# An antibody Fv against a Pseudomonadota acetyltransferase

The starting design was an antibody Fv directed at an acetyltransferase from Pseudomonadota, and it had no reliably predicted position on that target. All structures and outcomes described here were computed, and none was measured in an assay.

The target, possibly a single domain of the protein: MHIRAAKTNDVVKISELVTSLSHFYLTKSENELPEWFAQTLTHSAFLKRLESHEYSNFIYELDGEIIGYLAMKGNSHLFHLFVSEKHQGKGLSRALWEFATSVCISNTYTLRSSIYAIPVYRKFGFIESDTAGEKDGISFQPMELRV

The starting design: VH: EVQLVESGGGLIQPGGSLRLSCAASGLTSDLPGLSWVRQAPGKGLEWVSVISLDGQAKYADSVKGRFTISRDNSKNTLYLQMNSLRAEDTAVYYCARYLLLDPSWGQGTLVTVSS VL: DIQMTQSPSSLSASVGDRVTITCQASQDVSFRLNWYQQKPGKAPKLLIYDADTLQTGVPSRFSGSGSGTDFTFTISSLQPEDIATYYCQQLLRYPRTFGQGTRLEIK

Predicted structure:
């Protein structure tokens, strides 16, 4: 099986994956992240979430490489979903989501989407739950899925 | 590859109780996304229940309050406790896993509720 | 609960025919719709997930389309081994309800 719960020793590879994807979550006018968002992407932040009972962390592993990562906050909030750029378009985000929701069962799921990822989350069944916004140079679209 | 084997079916009178088991093999890790689906003789499929890895459950309205899904992660086994059985609960009960990478169904166990 | 209605309830066709089965949801289920094949005495088998995506190992003569409330399942050229009952299932909301099934027979 290619999907499993993340372990603390996965933190380096998770951080490498997320760093390689930084261009997907910046606005056109920003070359750096706001501090509140950047703090979520540090090695220590990933390690803290991997050790926390508040988060459920899943990785897609192929040939010893981590090519996908999904974190749930609680049972209902999709906190992070990252898929390797080389492997996008292969259903990995759907597979991670299906695995995560089979572990974390809730009545409603929520997330904040980047503008370009909205079509991905619409395929999962999410709909926009509020107007799109921007905070400190990061564009986002709140979305929800009632199940 | 994951294999699911149901057991515990049989003949029971209305008002009785029965516990079904679903044993999973072929994986060394926990099995999220386990569900019960039933099929009355000559009828269609009916979703019954699902349980998460951490024990959260959902049920069809037709069985709420009477059926309890549970799991023993140390044995890779899913259970369905069925109480206050009715004639309309007569069905083949399937254990199913809805993961896209490894969707699996057992072959079913027959429960007959008859006087 | 979201009700799933399949049409037709049963159908006979000849080998080589194009077969179409429809499934209608009582509420929008987005793309969260699976199609299953069930042969007599056997457990269901997943053919198509997310309305239009073919499961690994399933022959390419099977296909699906649609989103929202209206979904279509097609066998492009019917084969003798396709005798079965076909079910749709929505997976957006609990309970994850099935259609009533479509029984397919060969003439």

Binder residues carry the prefix H: for the heavy chain or L: for the light chain, and target residues have no prefix. Numbering is sequential along each chain and follows no antibody scheme. Each design was made from, and compared with, the best one so far, called the parent.

## The second CDR loops

The first design carried L:T53S, which removed a methyl group in CDR-L2. With the starting pose uncertain, no contacts could be assigned to L:Thr53. The design scored above the start and became the parent. L:Ser53 made no consistent contact with the target, so the contacts did not explain the gain.

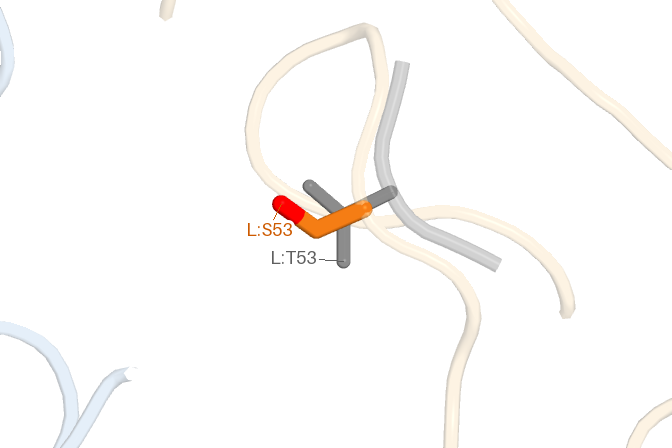
The site of L:T53S, with no target residue near enough to draw; close-ups show the old side chain in gray, the new one in orange and target residues in blue. The close-ups each come from a single predicted structure, whose polar contacts are dashed; the discussion ignores those that don't recur across predictions.

In CDR-H2, H:D54K replaced an aspartate that only grazed Asn75 and Val103. The predicted effect was strongly positive, and the mutation was carried forward. H:Lys54 packed against Val103, while nearby H:Gln56 gained packing on Ile105 and a hydrogen bond to its backbone. Lysine has a long hydrocarbon stem, which probably suited this nonpolar patch better than a short carboxylate side chain did, although the charge reversal may also have contributed.

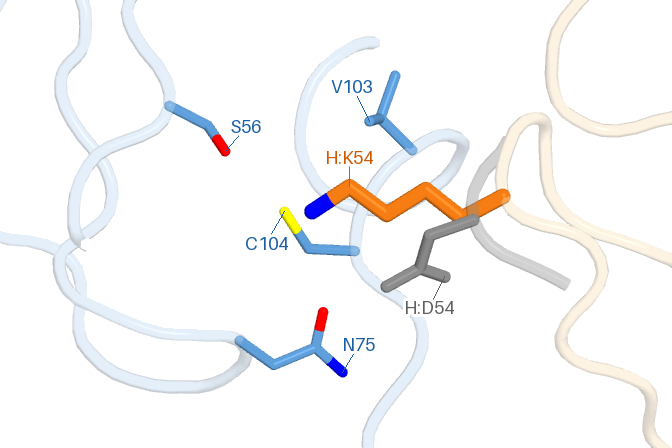
H:D54K beside target residues Ser56, Asn75, Val103 and Cys104.

## CDR-H3 and the first CDR loops along the target's helices

The mutation H:L100I moved the branch point of a CDR-H3 side chain. H:Leu100 lay against the helical residues Arg94 and Glu98, and its backbone formed a hydrogen bond with Glu98. The design ranked about level with the parent, which was retained. Isoleucine reproduced the same contacts, suggesting that either aliphatic shape could fill this site.

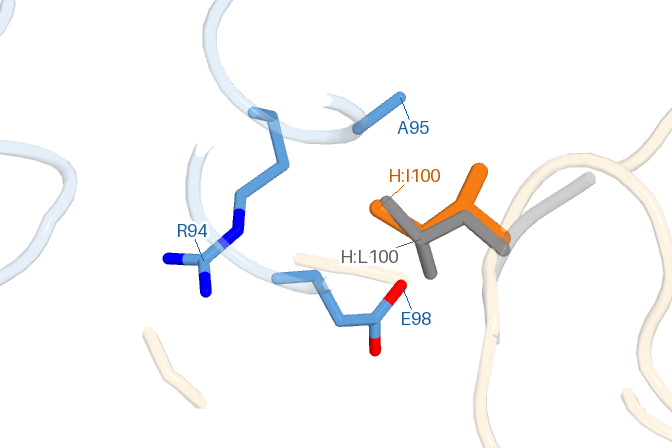
H:L100I with target residues Arg94, Ala95 and Glu98.

In CDR-L1, L:S30L put leucine in place of a serine that was hydrogen-bonded to the backbone of Arg122. This design scored far below the parent and was set aside. L:Leu30 rested on Gly125 and Ile127, and L:Arg32 gained a salt bridge with Glu98, but the serine's bond was gone. The new contacts apparently could not make up for losing a small, well-placed hydroxyl group.

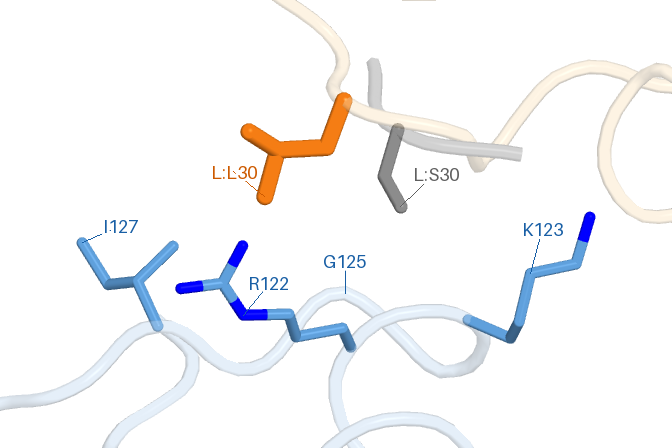
L:S30L near target residues Arg122, Lys123, Gly125 and Ile127.

Back in CDR-H3, H:L101W enlarged a residue that packed against Ile3 and Tyr60, both in target strands. The mutation was expected to hurt binding, and leucine stayed. H:Trp101 touched Ile3 and Ala95 but no longer Tyr60. Elsewhere, H:Leu99 lost its packing on Glu98, which again paired with L:Arg32. The bulky indole ring may have shifted the loop away from its earlier fit.

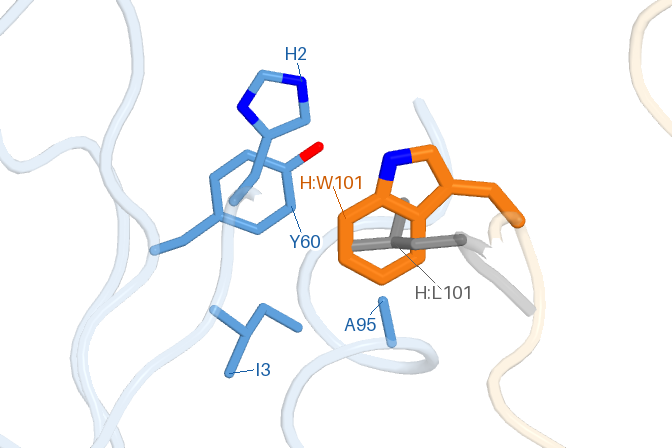
H:L101W among target residues His2, Ile3, Tyr60 and Ala95.

One design combined H:P32L, H:A57T and H:L100I. In the parent, H:Pro32 of CDR-H1 sat on Phe99 and Ser102, H:Ala57 of CDR-H2 had no lasting contact, and H:Leu100 met Arg94 and Glu98. The combination ranked better, and all three mutations passed into the new parent.

H:Leu32 kept the proline's partners and also reached Val103, while H:Thr57 made no steady contact and H:Ile100 behaved like the leucine. CDR-H2 adjusted too: H:Ser52 traded Val103 for Cys104, H:Leu53 formed a backbone-to-backbone hydrogen bond with Val103, and H:Lys54 hydrogen-bonded to Asn75. H:Leu99 gave up its contact with Phe99. Fuller packing around the end of the helix was a plausible reason for the gain. However, only H:L100I had been tried alone, with no clear effect, so no single mutation could be credited.

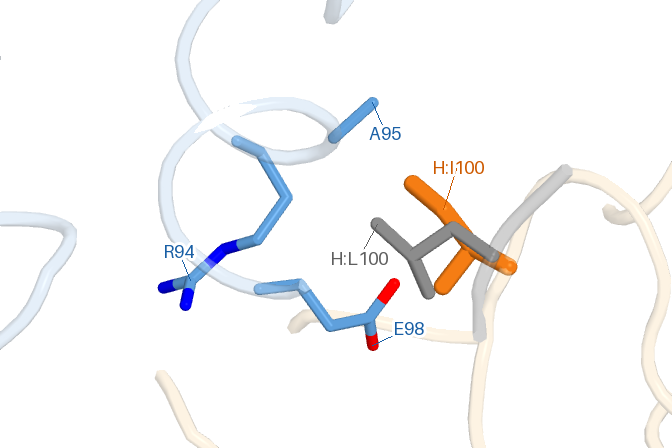
H:L100I, one mutation of the combined design, with target residues Arg94, Ala95 and Glu98.

## The Ile105 loop and the surface around Arg94

Three CDR-H2 mutations came together in H:I51V, H:S52M and H:K58H. H:Ile51 only brushed Ile105, H:Ser52 nestled against Cys104 and Ile105, and H:Lys58 lay on Ile105 while hydrogen-bonding to Asn107. The design was far inferior by the score and was dropped. It could no longer be placed reliably on the target, leaving no new contacts to interpret. Methionine may have crowded the serine's site, or histidine may have fallen short of Asn107, but these effects could not be separated.

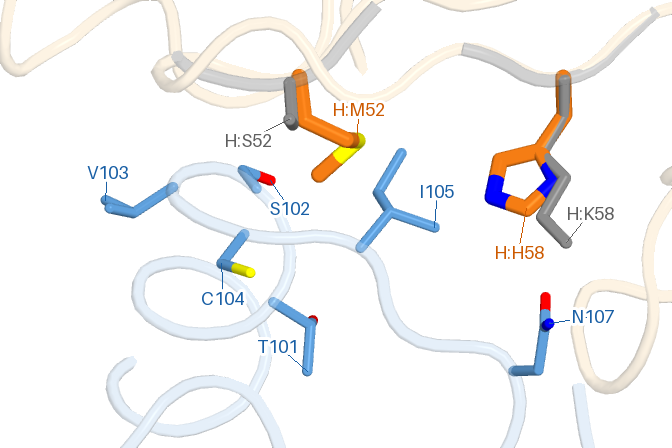
H:S52M and H:K58H overlaid on the parent's pose, with target residues including Val103, Cys104, Ile105 and Asn107.

Another design joined H:I51V and H:S52P to L:R32Y in CDR-L1. The two heavy-chain residues bordered Ile105, while L:Arg32 packed against Phe124 and Arg94, despite sharing the latter's positive charge. The predicted effect was strongly negative, so the parent stood. No dependable pose emerged. Proline could have distorted CDR-H2, and tyrosine could have fitted poorly where the flexible arginine had been. Any benefit from removing the like-charge pairing was hidden in the combination.

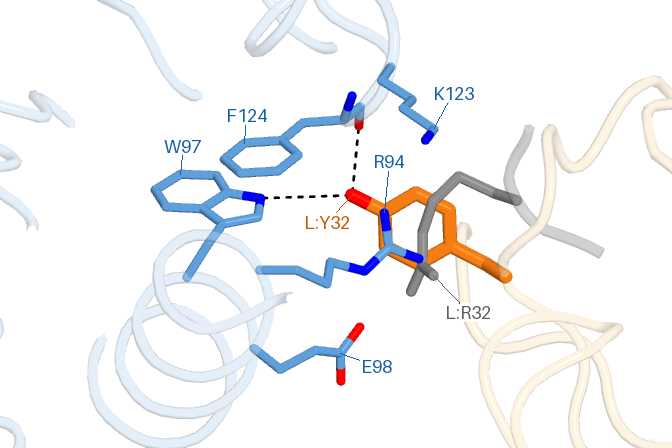
L:R32Y with target residues Arg94, Trp97, Glu98, Lys123 and Phe124.

The light-chain mutations L:R32D, L:D50Q and L:L92R altered a charge in each CDR. L:Arg32 contacted Arg94 and Phe124, L:Asp50 formed a salt bridge with Arg94, and L:Leu92 covered Gly125 and Leu145. This design ranked far worse and was not kept. Its position on the target was unresolved. Although an aspartate near Arg94 might seem attractive, the design also removed an existing salt-bridge partner and put a charge on a nonpolar contact. Any of the three changes could have been responsible.

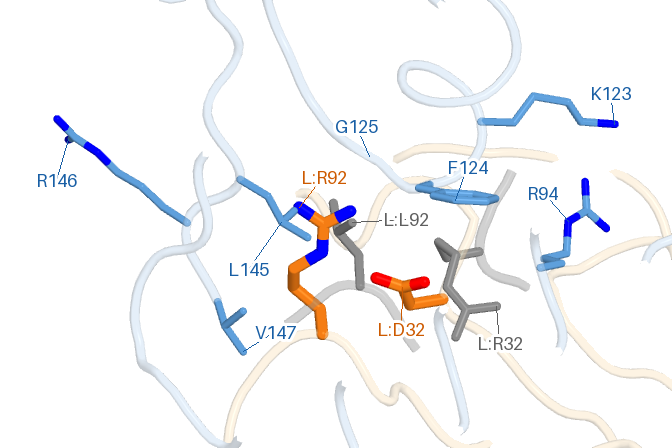
L:L92R and L:R32D with target residues including Arg94, Phe124, Gly125 and Leu145.

## The heavy chain from Glu98 to Ile105

With H:L99S, a CDR-H3 leucine that leaned on Glu98 became small and polar. The mutation was expected to hurt binding greatly and was discarded. H:Ser99 scarcely reached Glu98, and the losses spread to CDR-H2: H:Val50 left Ile105, H:Ser52 left Cys104, and the backbone bond from H:Leu53 to Val103 disappeared. L:Arg93 also brought its charge close to that of Arg146. The leucine's bulk probably supported the arrangement of neighboring loops as well as its own contact.

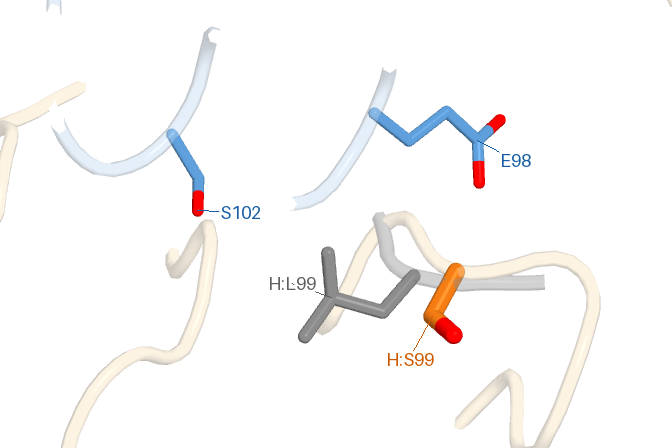
H:L99S next to target residues Glu98 and Ser102.

The single mutation H:S52N changed the serine lying against Cys104 and Ile105 to a somewhat larger polar residue. The design scored far below the parent and went no further. It had no trustworthy pose. Every design that replaced this serine, whether with methionine, proline or asparagine, had now met that fate, though only this one isolated the position. The likeliest reading was a tight site that needed a small side chain and an undisturbed backbone.

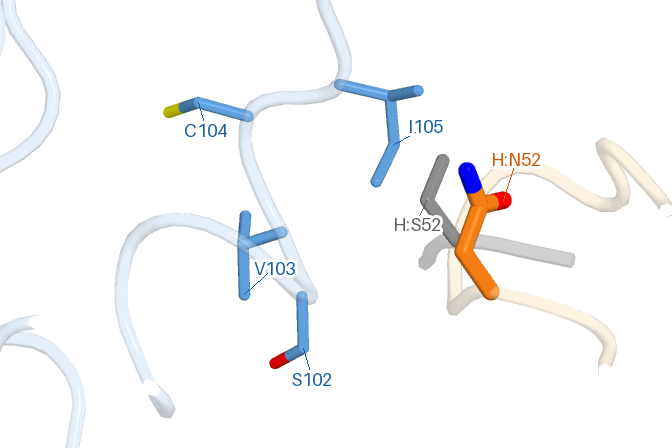
H:S52N with target residues Ser102, Val103, Cys104 and Ile105.

## The strands near the target's termini

In CDR-L3, L:R93K exchanged one positive side chain for another. L:Arg93 packed along Arg146 and Val147 and hydrogen-bonded to the backbone of Arg146. The lysine design ranked worse, so arginine remained. L:Lys93 preserved the hydrogen bond and the Val147 contact but lost the packing on Arg146. Across the interface, H:Ser52 and H:Gln56 parted from Cys104, and H:Leu53 lost its backbone bond to Val103. Arginine's broad, flat guanidinium group may have helped seat the whole Fv in a way that charge alone could not.

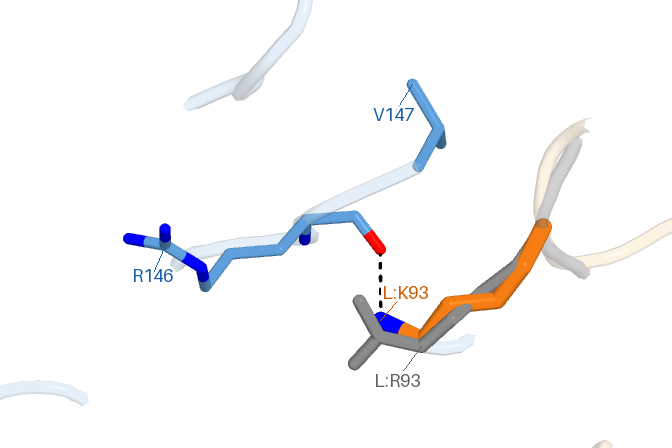
L:R93K beside target residues Arg146 and Val147.

The next design carried H:S52Y, H:L101R and L:S30D. In the parent, H:Ser52 met Cys104 and Ile105, H:Leu101 sat among Ile3, Tyr60 and Ala95, and L:Ser30 bonded to the backbone of Arg122. By the score it was greatly inferior, and the parent was unchanged. No clear binding mode was predicted. Each mutation had a possible cost: a large ring in a tight site, a charge on a hydrophobic patch, and a carboxylate in place of a hydrogen-bond donor. Their separate contributions remained unknown.

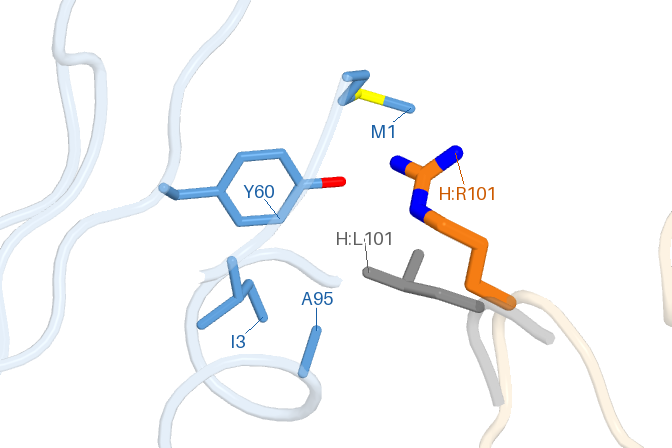
H:L101R overlaid on the parent's pose, with target residues Met1, Ile3, Tyr60 and Ala95.

## The contacts at Phe99 and Phe124

In CDR-H1, H:L32V shortened the leucine that spanned Phe99, Ser102 and Val103. The predicted effect was negative, and leucine was retained. H:Val32 touched the same residues, but its surroundings changed. H:Ser52 moved onto Val103 and bonded to its backbone, and H:Leu99 regained Phe99. Meanwhile, H:Ser52 and H:Gln56 lost Cys104, and H:Leu53 lost its backbone bond to Val103. This partly undid the rearrangement seen when H:Leu32 arrived, suggesting that the longer side chain helped position CDR-H2.

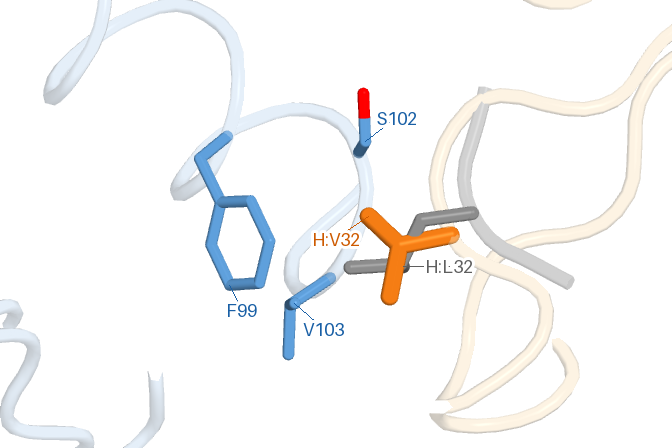
H:L32V with target residues Phe99, Ser102 and Val103.

In CDR-L1, L:R32K substituted lysine for the arginine resting against Arg94 and Phe124. The design ranked far worse than the parent and was rejected. L:Lys32 still touched Phe124 and stayed near the like charge of Arg94, but no longer packed against that residue. H:Leu53 and H:Lys54 lost their backbone bonds to Val103, and H:Ser52 lost Cys104. Lysine seemed to keep the electrostatic cost while giving up the packing that had offset it.

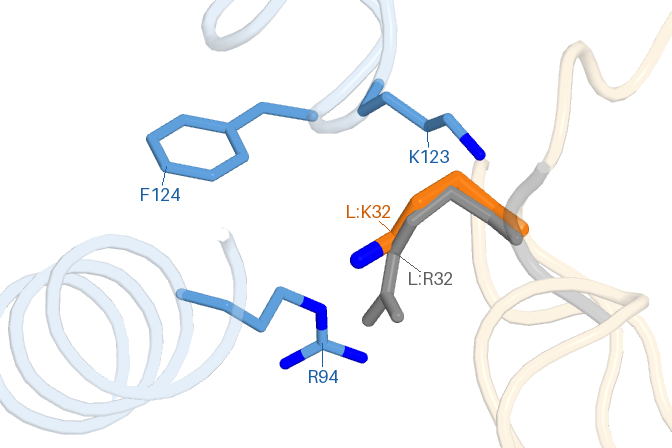
L:R32K with target residues Arg94, Lys123 and Phe124.

## The whole interface

The best design overall carried L:T53S, H:D54K, H:P32L, H:A57T and H:L100I. It scored far above the start, and its interface was predicted with confidence.

Its sequence: VH: EVQLVESGGGLIQPGGSLRLSCAASGLTSDLLGLSWVRQAPGKGLEWVSVISLKGQTKYADSVKGRFTISRDNSKNTLYLQMNSLRAEDTAVYYCARYLILDPSWGQGTLVTVSS VL: DIQMTQSPSSLSASVGDRVTITCQASQDVSFRLNWYQQKPGKAPKLLIYDADSLQTGVPSRFSGSGSGTDFTFTISSLQPEDIATYYCQQLLRYPRTFGQGTRLEIK

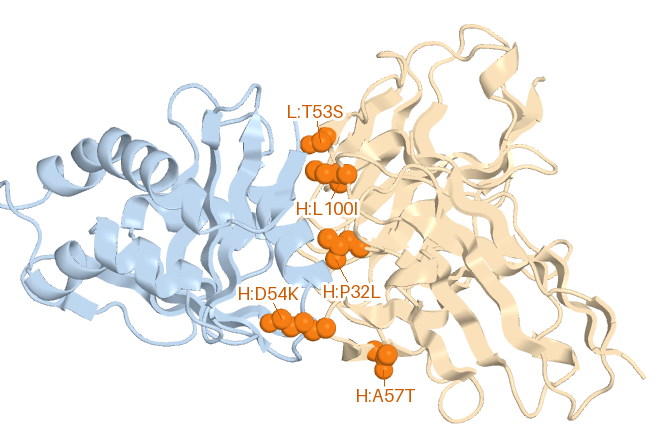
The whole complex, with the target in pale blue, the binder in pale orange and the side chains that differ from the start as orange spheres.

On the heavy chain, the predictions favored medium-sized aliphatic side chains along the helix from Arg94 to Val103. These were H:Leu32 over Phe99 and Val103, H:Leu99 on Glu98, leucine or isoleucine at H:100, and H:Leu101 against Ile3, Tyr60 and Ala95. Where the helix gave way to a loop, they favored a small H:Ser52 and a long H:Lys54, with CDR-H2 backbone bonds to Val103 and with H:Gln56 and H:Lys58 packed on Ile105.

On the light chain, they favored the hydroxyl of L:Ser30 at the Arg122 backbone, and arginine over lysine at both L:32 and L:93. The best design also kept the salt bridge from L:Asp50 to Arg94 and the nonpolar contact of L:Leu92, though neither was tested alone.

The changes to avoid, according to the predictions, were added bulk at H:52, H:101 or L:30, smaller side chains at H:32 or H:99, and even conservative swaps elsewhere that loosened the contact of CDR-H2 with Val103 and Cys104.